The target is an Hpt domain-containing protein from an unclassified Thiomicrorhabdus. Its site is a mostly helical surface that mixes hydrophobic side chains with polar and charged ones.

Target sequence, possibly one domain of the protein: MQASQSSSHDVVSQERLDELNTLIGEQLPLVLNTYIDTSSINVDELLNAQERRDYIHMASVCHKLKGSASSIGATNLPQLCVQLEELLNQTKDINEIPKVLSMIQTENSAIIHTLKNYLNSLNT

Starting minibinder, 65 residues: MSEEEKIEKMKKLFSKFLKKLEKYKGEDDSKEIIEEFLKELKEIDSNGKLYDIVKEVVYFIFINN

Modelled complex:
Amino acid sequence: MQASQSSSHDVVSQERLDELNTLIGEQLPLVLNTYIDTSSINVDELLNAQERRDYIHMASVCHKLKGSASSIGATNLPQLCVQLEELLNQTKDINEIPKVLSMIQTENSAIIHTLKNYLNSLNT
Amino acid sequence: MSEEEKIEKMKKLFSKFLKKLEKYKGEDDSKEIIEEFLKELKEIDSNGKLYDIVKEVVYFIFINN
């Protein structure tokens, strides 16, 4: 019986996390907790910048979040960041920005949950 | 050098790097510390595969946050 959706690698690649654990070792909790903290700040900054219609700042923050999410093995969030970047740079279709931001916020919350569970499994 | 020896050296190098980075946090010397780390990391893993993984983490988690 499969009691959980542990095979759901939709938000973070288990293979990347295991590779990082092998290569970094004892410092992996620092890396992952740093992502958790900074990604939360980045999402808050995206929401605040959208309220101010500061699209240049949104693009800058979005680029940072895309890179950091990719580095820890996030599977969907980098593409959501690409979608937001395209809205900000090419079309400037402001009606779609709130929807993509909500998807980014939801996705990153799921990533954070996954990372915290992964960190707890290392404490066994 | 064996793969196990490479991994052990990379773990030690990463720990040394983080200690230096914390000591100089908020100073312009961070860039030099990072460049030195990446050079030493590439010397350990000349094939570049493990270097690329760790480099991405360092750049996006600790530098461009």

At the start, binder helix 1 lays Ile7, Phe14 and Leu18 along the target stretch from Thr22 to Val31. On binder helix 3, Leu50, Ile53 and Val54 gather around target Leu23, while Val57, Phe60 and Ile61 cover a patch including target Val31, Tyr35 and Ser68.

All structures here are computed, and every verdict on binding comes from a prediction rather than a measurement. Each variant makes changes to the parent, the best binder design so far, and is compared with it.

## Variant 1

What happens with p.Ile53Thr and p.Phe62Pro in helix 3 and p.Asn64Gln in the tail?

The variant ranks lower. Thr53 keeps target Leu23 and adds Arg16, Glu19 and Leu20, but Pro62 gives up the phenylalanine's contact with target Leu30 and Val31. Gln64 only grazes the target. The binder shifts, and its Ile61 leaves target Thr34 and Tyr35. Proline may unsettle the helix end as well as removing hydrophobic surface.

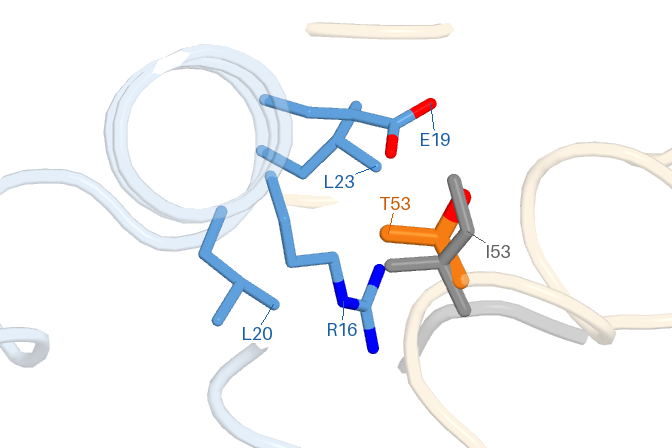
The change p.Ile53Thr beside target Arg16, Glu19, Leu20 and Leu23, with the old side chain gray, the new one orange and target residues blue. The close-ups each come from a single predicted structure, whose polar contacts are dashed; the text follows the consensus of the predictions, so the two can differ.

## Variant 2

How do p.Lys11Met in helix 1 and p.Asn64Leu in the tail fare?

Together they rank lower. Met11, like the lysine, only brushes target Thr22 and Leu23, and Leu64 finds no lasting partner. Other contacts rearrange, with binder Phe14 losing target Val31. Both new hydrophobic side chains probably remain too exposed to contribute.

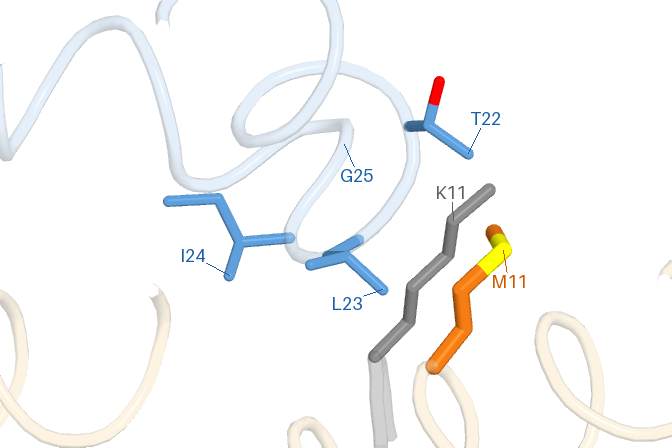
The change p.Lys11Met near target Thr22, Leu23, Ile24 and Gly25.

## Variant 3

What follows from p.Ile61Met in helix 3 and p.Asn65Glu at the C-terminus?

This variant ranks higher and becomes the parent. Met61 keeps target Val31 and Thr34 and trades Tyr35 and Ser68 for Leu30. Glu65 gives up target Thr38 and only skims Lys64. Binder Ile53 gains target Glu19 and Leu20, and binder Glu56 gains target Ser71. Flexible methionine may let helix 3 settle better, though neither change is tested alone.

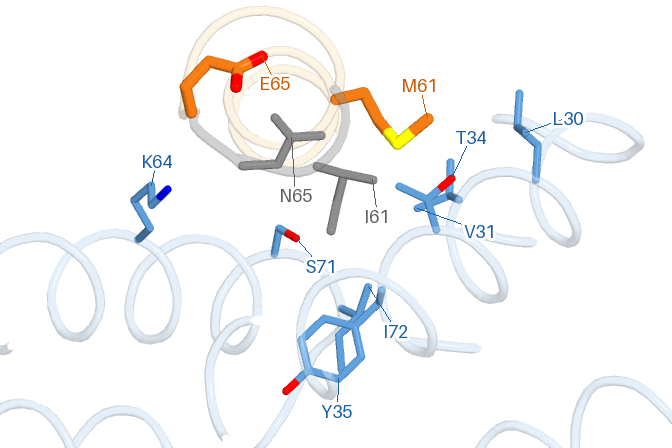
The changes p.Ile61Met and p.Asn65Glu with target Leu30, Val31, Thr34, Tyr35 and Lys64.

## Variant 4

What if p.Phe14Trp in helix 1 accompanies the reversal p.Met61Ile?

The result ranks far lower. Trp14 retains target Ile24 and Gln27 and adds a hydrogen bond to Gln27, while Ile61 loses target Leu30. Binder Ile7 and Ile53 also leave target Thr22 and Leu23, respectively. The bulkier ring and the branched isoleucine may disturb the fit more than a hydrogen bond can repay.

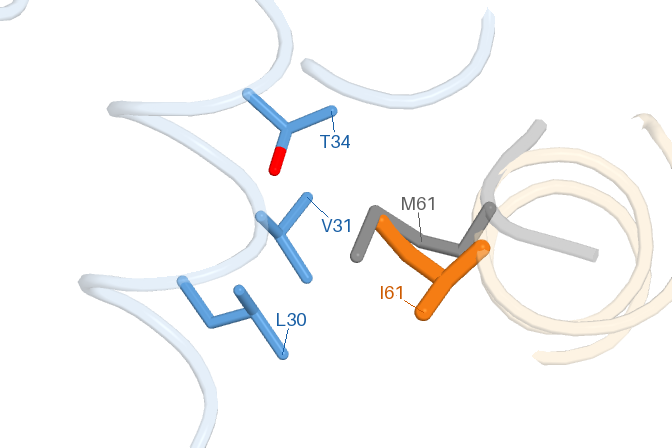
The change p.Met61Ile against target Leu30, Val31 and Thr34.

## Variant 5

How does the design respond to p.Lys11Ser and p.Phe14Leu, both in helix 1?

It ranks lower. The parent's Lys11 rests against target Leu23, which Ser11 scarcely reaches. Leu14 keeps target Ile24 but loses Gln27. Both replacements are smaller, so thinner packing along this helix is a likely cause.

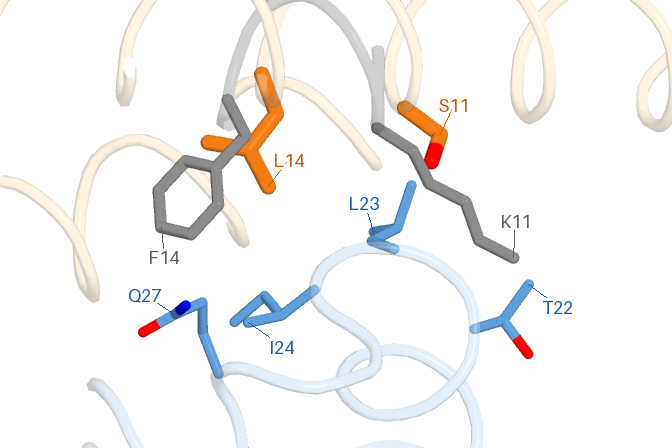
The changes p.Phe14Leu and p.Lys11Ser beside target Thr22, Leu23, Ile24 and Gln27.

## Variant 6

What comes of exchanging rings, with p.Phe14Tyr in helix 1 and p.Phe60His in helix 3?

The variant ranks far lower, and it cannot be placed reliably on the target. In the parent, Phe14 meets target Ile24 and Gln27, and Phe60 covers target Val31, Thr34, Tyr35 and Ser68. More polar rings may be costly to bury there, but no trustworthy new contacts confirm this.

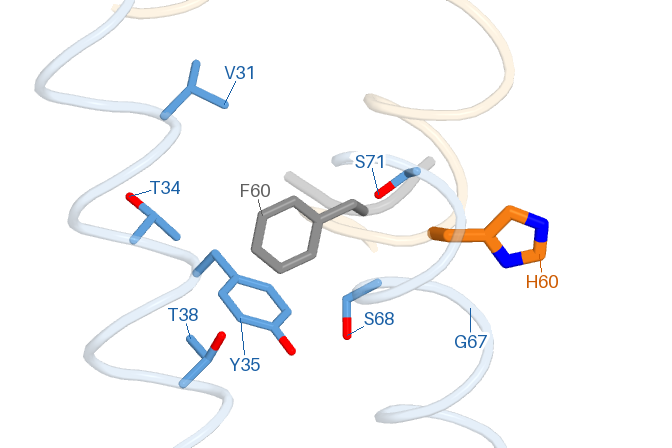
The change p.Phe60His with target Val31, Thr34, Tyr35 and Ser68.

## Variant 7

Where do p.Phe60Gln and the C-terminal p.Glu65Thr leave the design?

It ranks far lower than the parent. Gln60 lies against target Gly67 and Ser71, leaving the patch the ring covered, and binder Met61 slips from target Leu30 and Val31 to Tyr35 and Ser68. Thr65 gains a backbone hydrogen bond to target Lys64. Taken with variant 6, this suggests that position 60 needs a large nonpolar side chain.

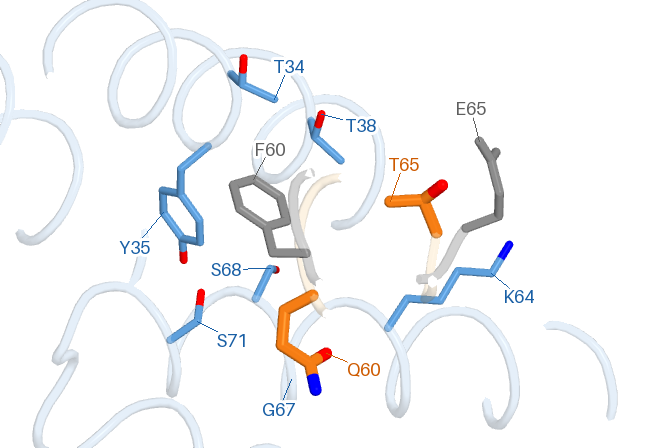
The changes p.Phe60Gln and p.Glu65Thr near target Thr34, Tyr35, Lys64, Gly67, Ser68 and Ser71.

## Variant 8

What is the effect of p.Glu56Gly in helix 3 with p.Glu65Val?

The pair ranks lower. Glu56 forms a salt bridge with target Arg16, hydrogen-bonds to Ser70 and leans on Ser71; glycine offers only a backbone hydrogen bond to Ser71. Val65 makes a backbone hydrogen bond to target Lys64. Losing the glutamate's polar contacts plausibly matters, and glycine also tends to loosen helices.

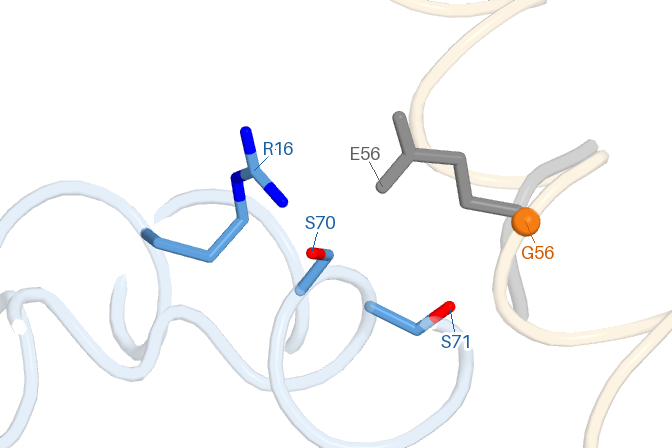
The change p.Glu56Gly beside target Arg16, Ser70 and Ser71.

## Variant 9

How does p.Lys11Gln fare alongside p.Ile53Met and p.Val57Thr in helix 3?

The combination ranks far lower, with no dependable binding arrangement predicted. In the parent, Lys11 touches target Leu23, Ile53 spans target Arg16, Glu19, Leu20 and Leu23, and Val57 meets target Leu20 and Val31. Threonine would put a hydroxyl against that hydrophobic pair, a possible penalty that cannot be separated from the other changes.

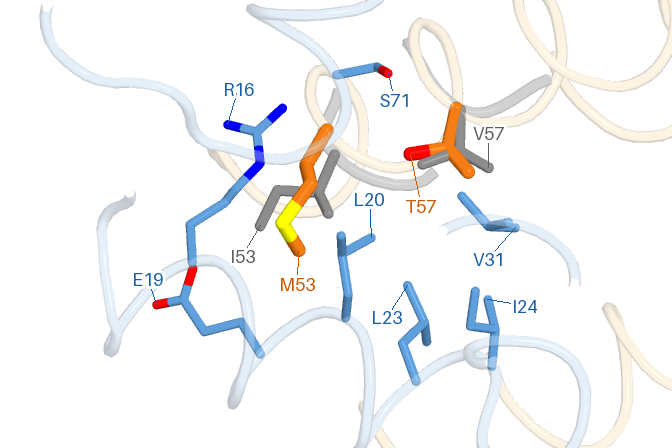
The changes p.Ile53Met and p.Val57Thr with target Arg16, Glu19, Leu20, Leu23 and Val31.

## Variant 10

What do p.Leu18Val in helix 1 and p.Lys49Arg in helix 3 do?

The variant ranks higher, and both changes are carried forward. Val18 touches target Gln27 as leucine did. Lys49 had no stable partner, whereas Arg49 forms a salt bridge with target Glu19, though it also nears the positive Arg16. The bridge may outweigh that repulsion and some packing lost by binder Ile7 and Ile53, but valine could contribute too.

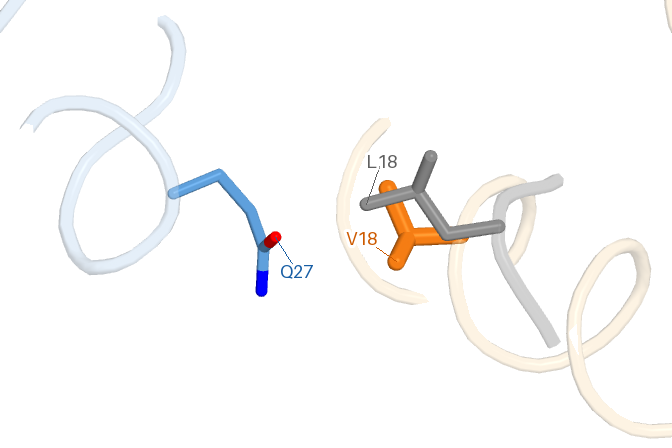
The change p.Leu18Val next to target Gln27.

## Variant 11

What results from p.Lys11Leu and p.Val18Gln in helix 1 with p.Val57His in helix 3?

This design ranks far lower, and its placement on the target is uncertain. The parent's Lys11 only brushes the target and Val18 meets target Gln27, while Val57 nestles among target Leu20, Val31 and Ser71. Histidine may be too large and polar for that space, although the helix 1 changes could share the blame.

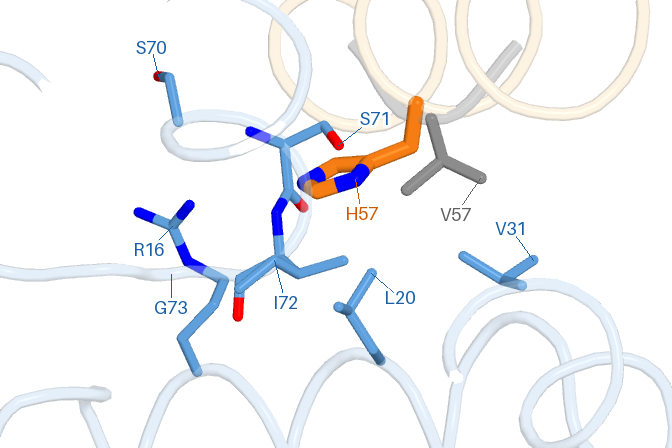
The change p.Val57His, laid onto the parent's pose, among target Arg16, Leu20, Val31 and Ser71.

## Variant 12

What about p.Met10Ile and p.Lys11Arg in helix 1, with p.Asn64Gly in the tail?

Ranking higher, this variant becomes the parent. Ile10 preserves methionine's contact with target Leu23, and position 64 stays clear of the target. Where lysine made only glancing contact, Arg11 hydrogen-bonds to the backbone of target Asn21 and Thr22. Binder Ile7 regains target Thr22, though Val57 loses target Leu20. Arginine's guanidinium group suits backbone carbonyls, making it a plausible but unisolated source of the gain.

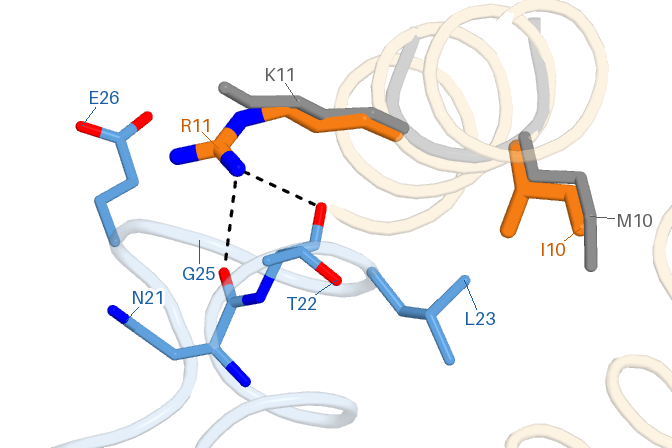
The changes p.Lys11Arg and p.Met10Ile beside target Asn21, Thr22 and Leu23.

## Variant 13

How do p.Val18Ile and p.Val57Glu compare with the parent?

They rank far lower. Ile18 still meets target Gln27. Glu57 exchanges target Val31 for Leu20 and Ser71, while binder Ile53 loses target Leu20 and binder Glu56 loses its hydrogen bond to target Ser70. Partly burying an unpaired charge is probably costly, consistent with the other polar replacements at position 57.

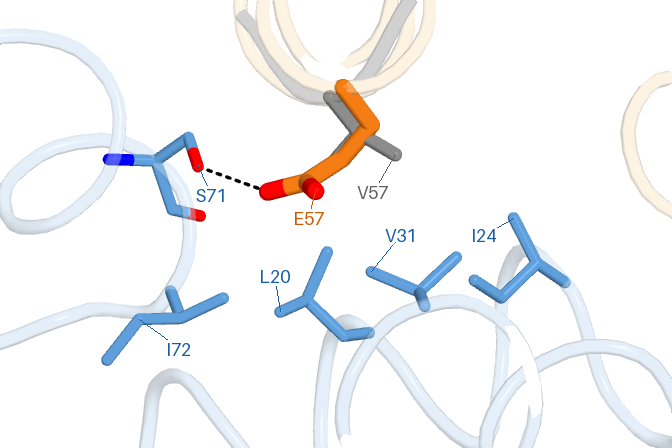
The change p.Val57Glu among target Leu20, Ile24, Val31, Ser71 and Ile72.

## Variant 14

What happens with p.Glu22Ala, p.Glu36Asp and p.Leu50Met, in helices 1, 2 and 3?

The variant ranks about level, so the parent stays. Binder positions 22 and 36 have no persistent target contact before or after, and Met50 takes over leucine's contact with target Leu23. Either hydrophobic side chain appears adequate there.

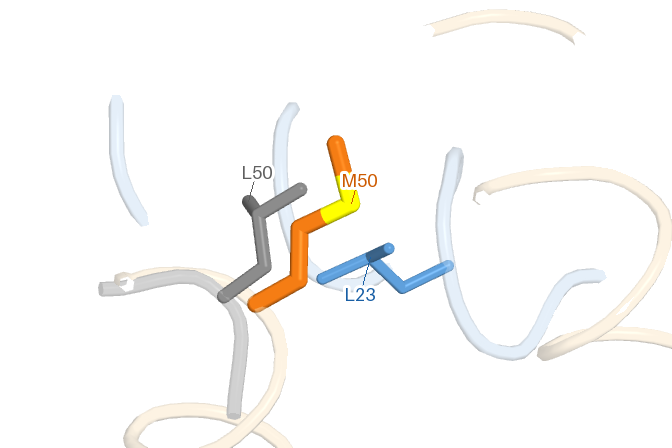
The change p.Leu50Met against target Leu23.

## Variant 15

What does pairing p.Val18Gln with p.Glu56Trp produce?

It produces a variant that ranks far lower. Gln18 adds a hydrogen bond to target Gln27, while Trp56 stays against target Ser71 but loses the hydrogen bond to Ser70. A bulky ring may suit this polar edge poorly, though the contacts hardly explain so large a drop.

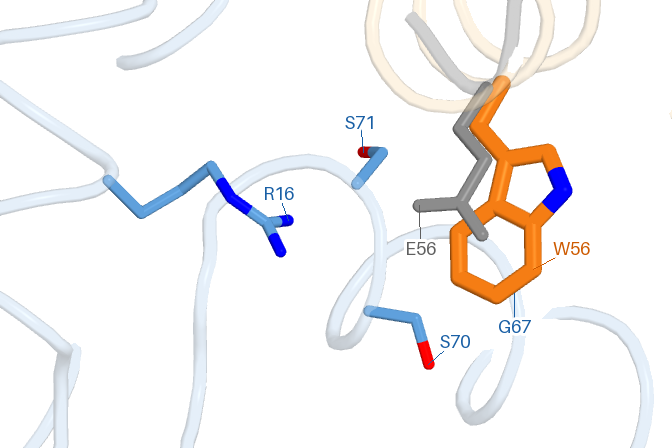
The change p.Glu56Trp near target Arg16, Gly67, Ser70 and Ser71.

## Variant 16

How do p.Leu50Lys, p.Ile53Tyr and p.Glu56Gly, all in helix 3, work out?

The set ranks lower. Lys50 still touches target Leu23. Tyr53 keeps target Arg16 and Leu20, adding Glu19 and a hydrogen bond to the Arg16 backbone. Gly56, however, loses target Ser70 and hardly reaches Ser71. As in variant 8, removing the glutamate may cost more than the new contacts supply.

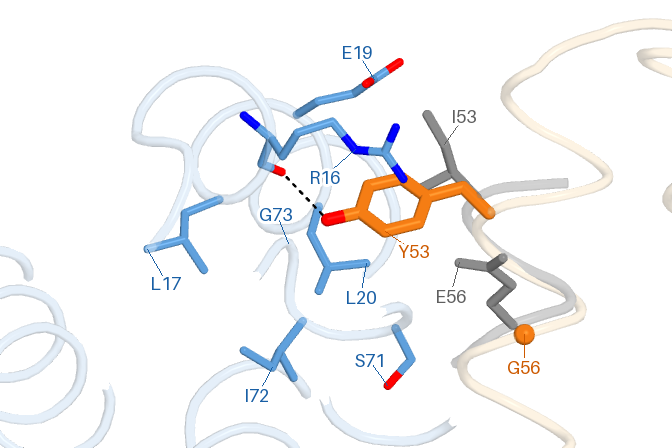
The changes p.Ile53Tyr and p.Glu56Gly with target Arg16, Glu19, Leu20 and Ser71.

## What the predictions favor

The best design overall is variant 12: MSEEEKIEKIRKLFSKFVKKLEKYKGEDDSKEIIEEFLKELKEIDSNGRLYDIVKEVVYFMFIGE

It carries p.Met10Ile, p.Lys11Arg, p.Leu18Val, p.Lys49Arg, p.Ile61Met, p.Asn64Gly and p.Asn65Glu. It ranks far higher than the start in predicted binding, and its interface is modelled with confidence.

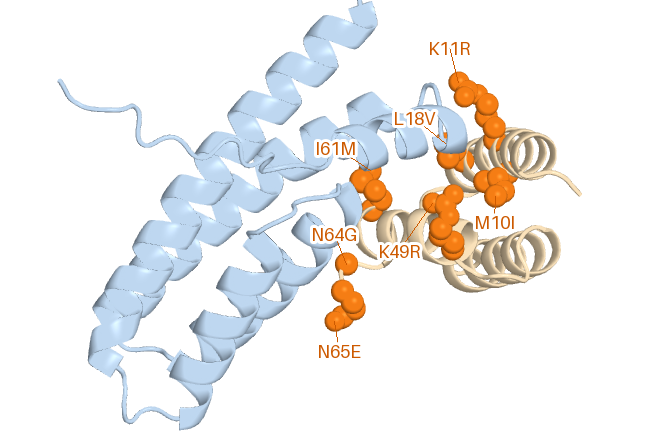
The whole final complex, with the target pale blue, the binder pale orange and side chains that differ from the start as orange spheres.

The predictions favor a hydrophobic face built from helices 1 and 3. Binder Ile7, Ile10, Leu50 and Val54 surround target Leu23, and binder Ile53 meets target Arg16 and Leu20. Binder Phe14 covers target Ile24 and, with Val18, target Gln27. Around target Val31, the preferred binder side chains are a small nonpolar valine at 57, phenylalanine at 60 and flexible methionine at 61.

At the edges, they favor polar side chains with specific partners: binder Arg11 for the backbone of target Asn21 and Thr22, Arg49 for target Glu19, and Glu56 for target Ser70. Because the changes come in groups, each preference is an inference. On that evidence, the predictions disfavor polar residues at binder positions 57 and 60, replacing Phe14 or Glu56, and putting proline or glycine into helix 3.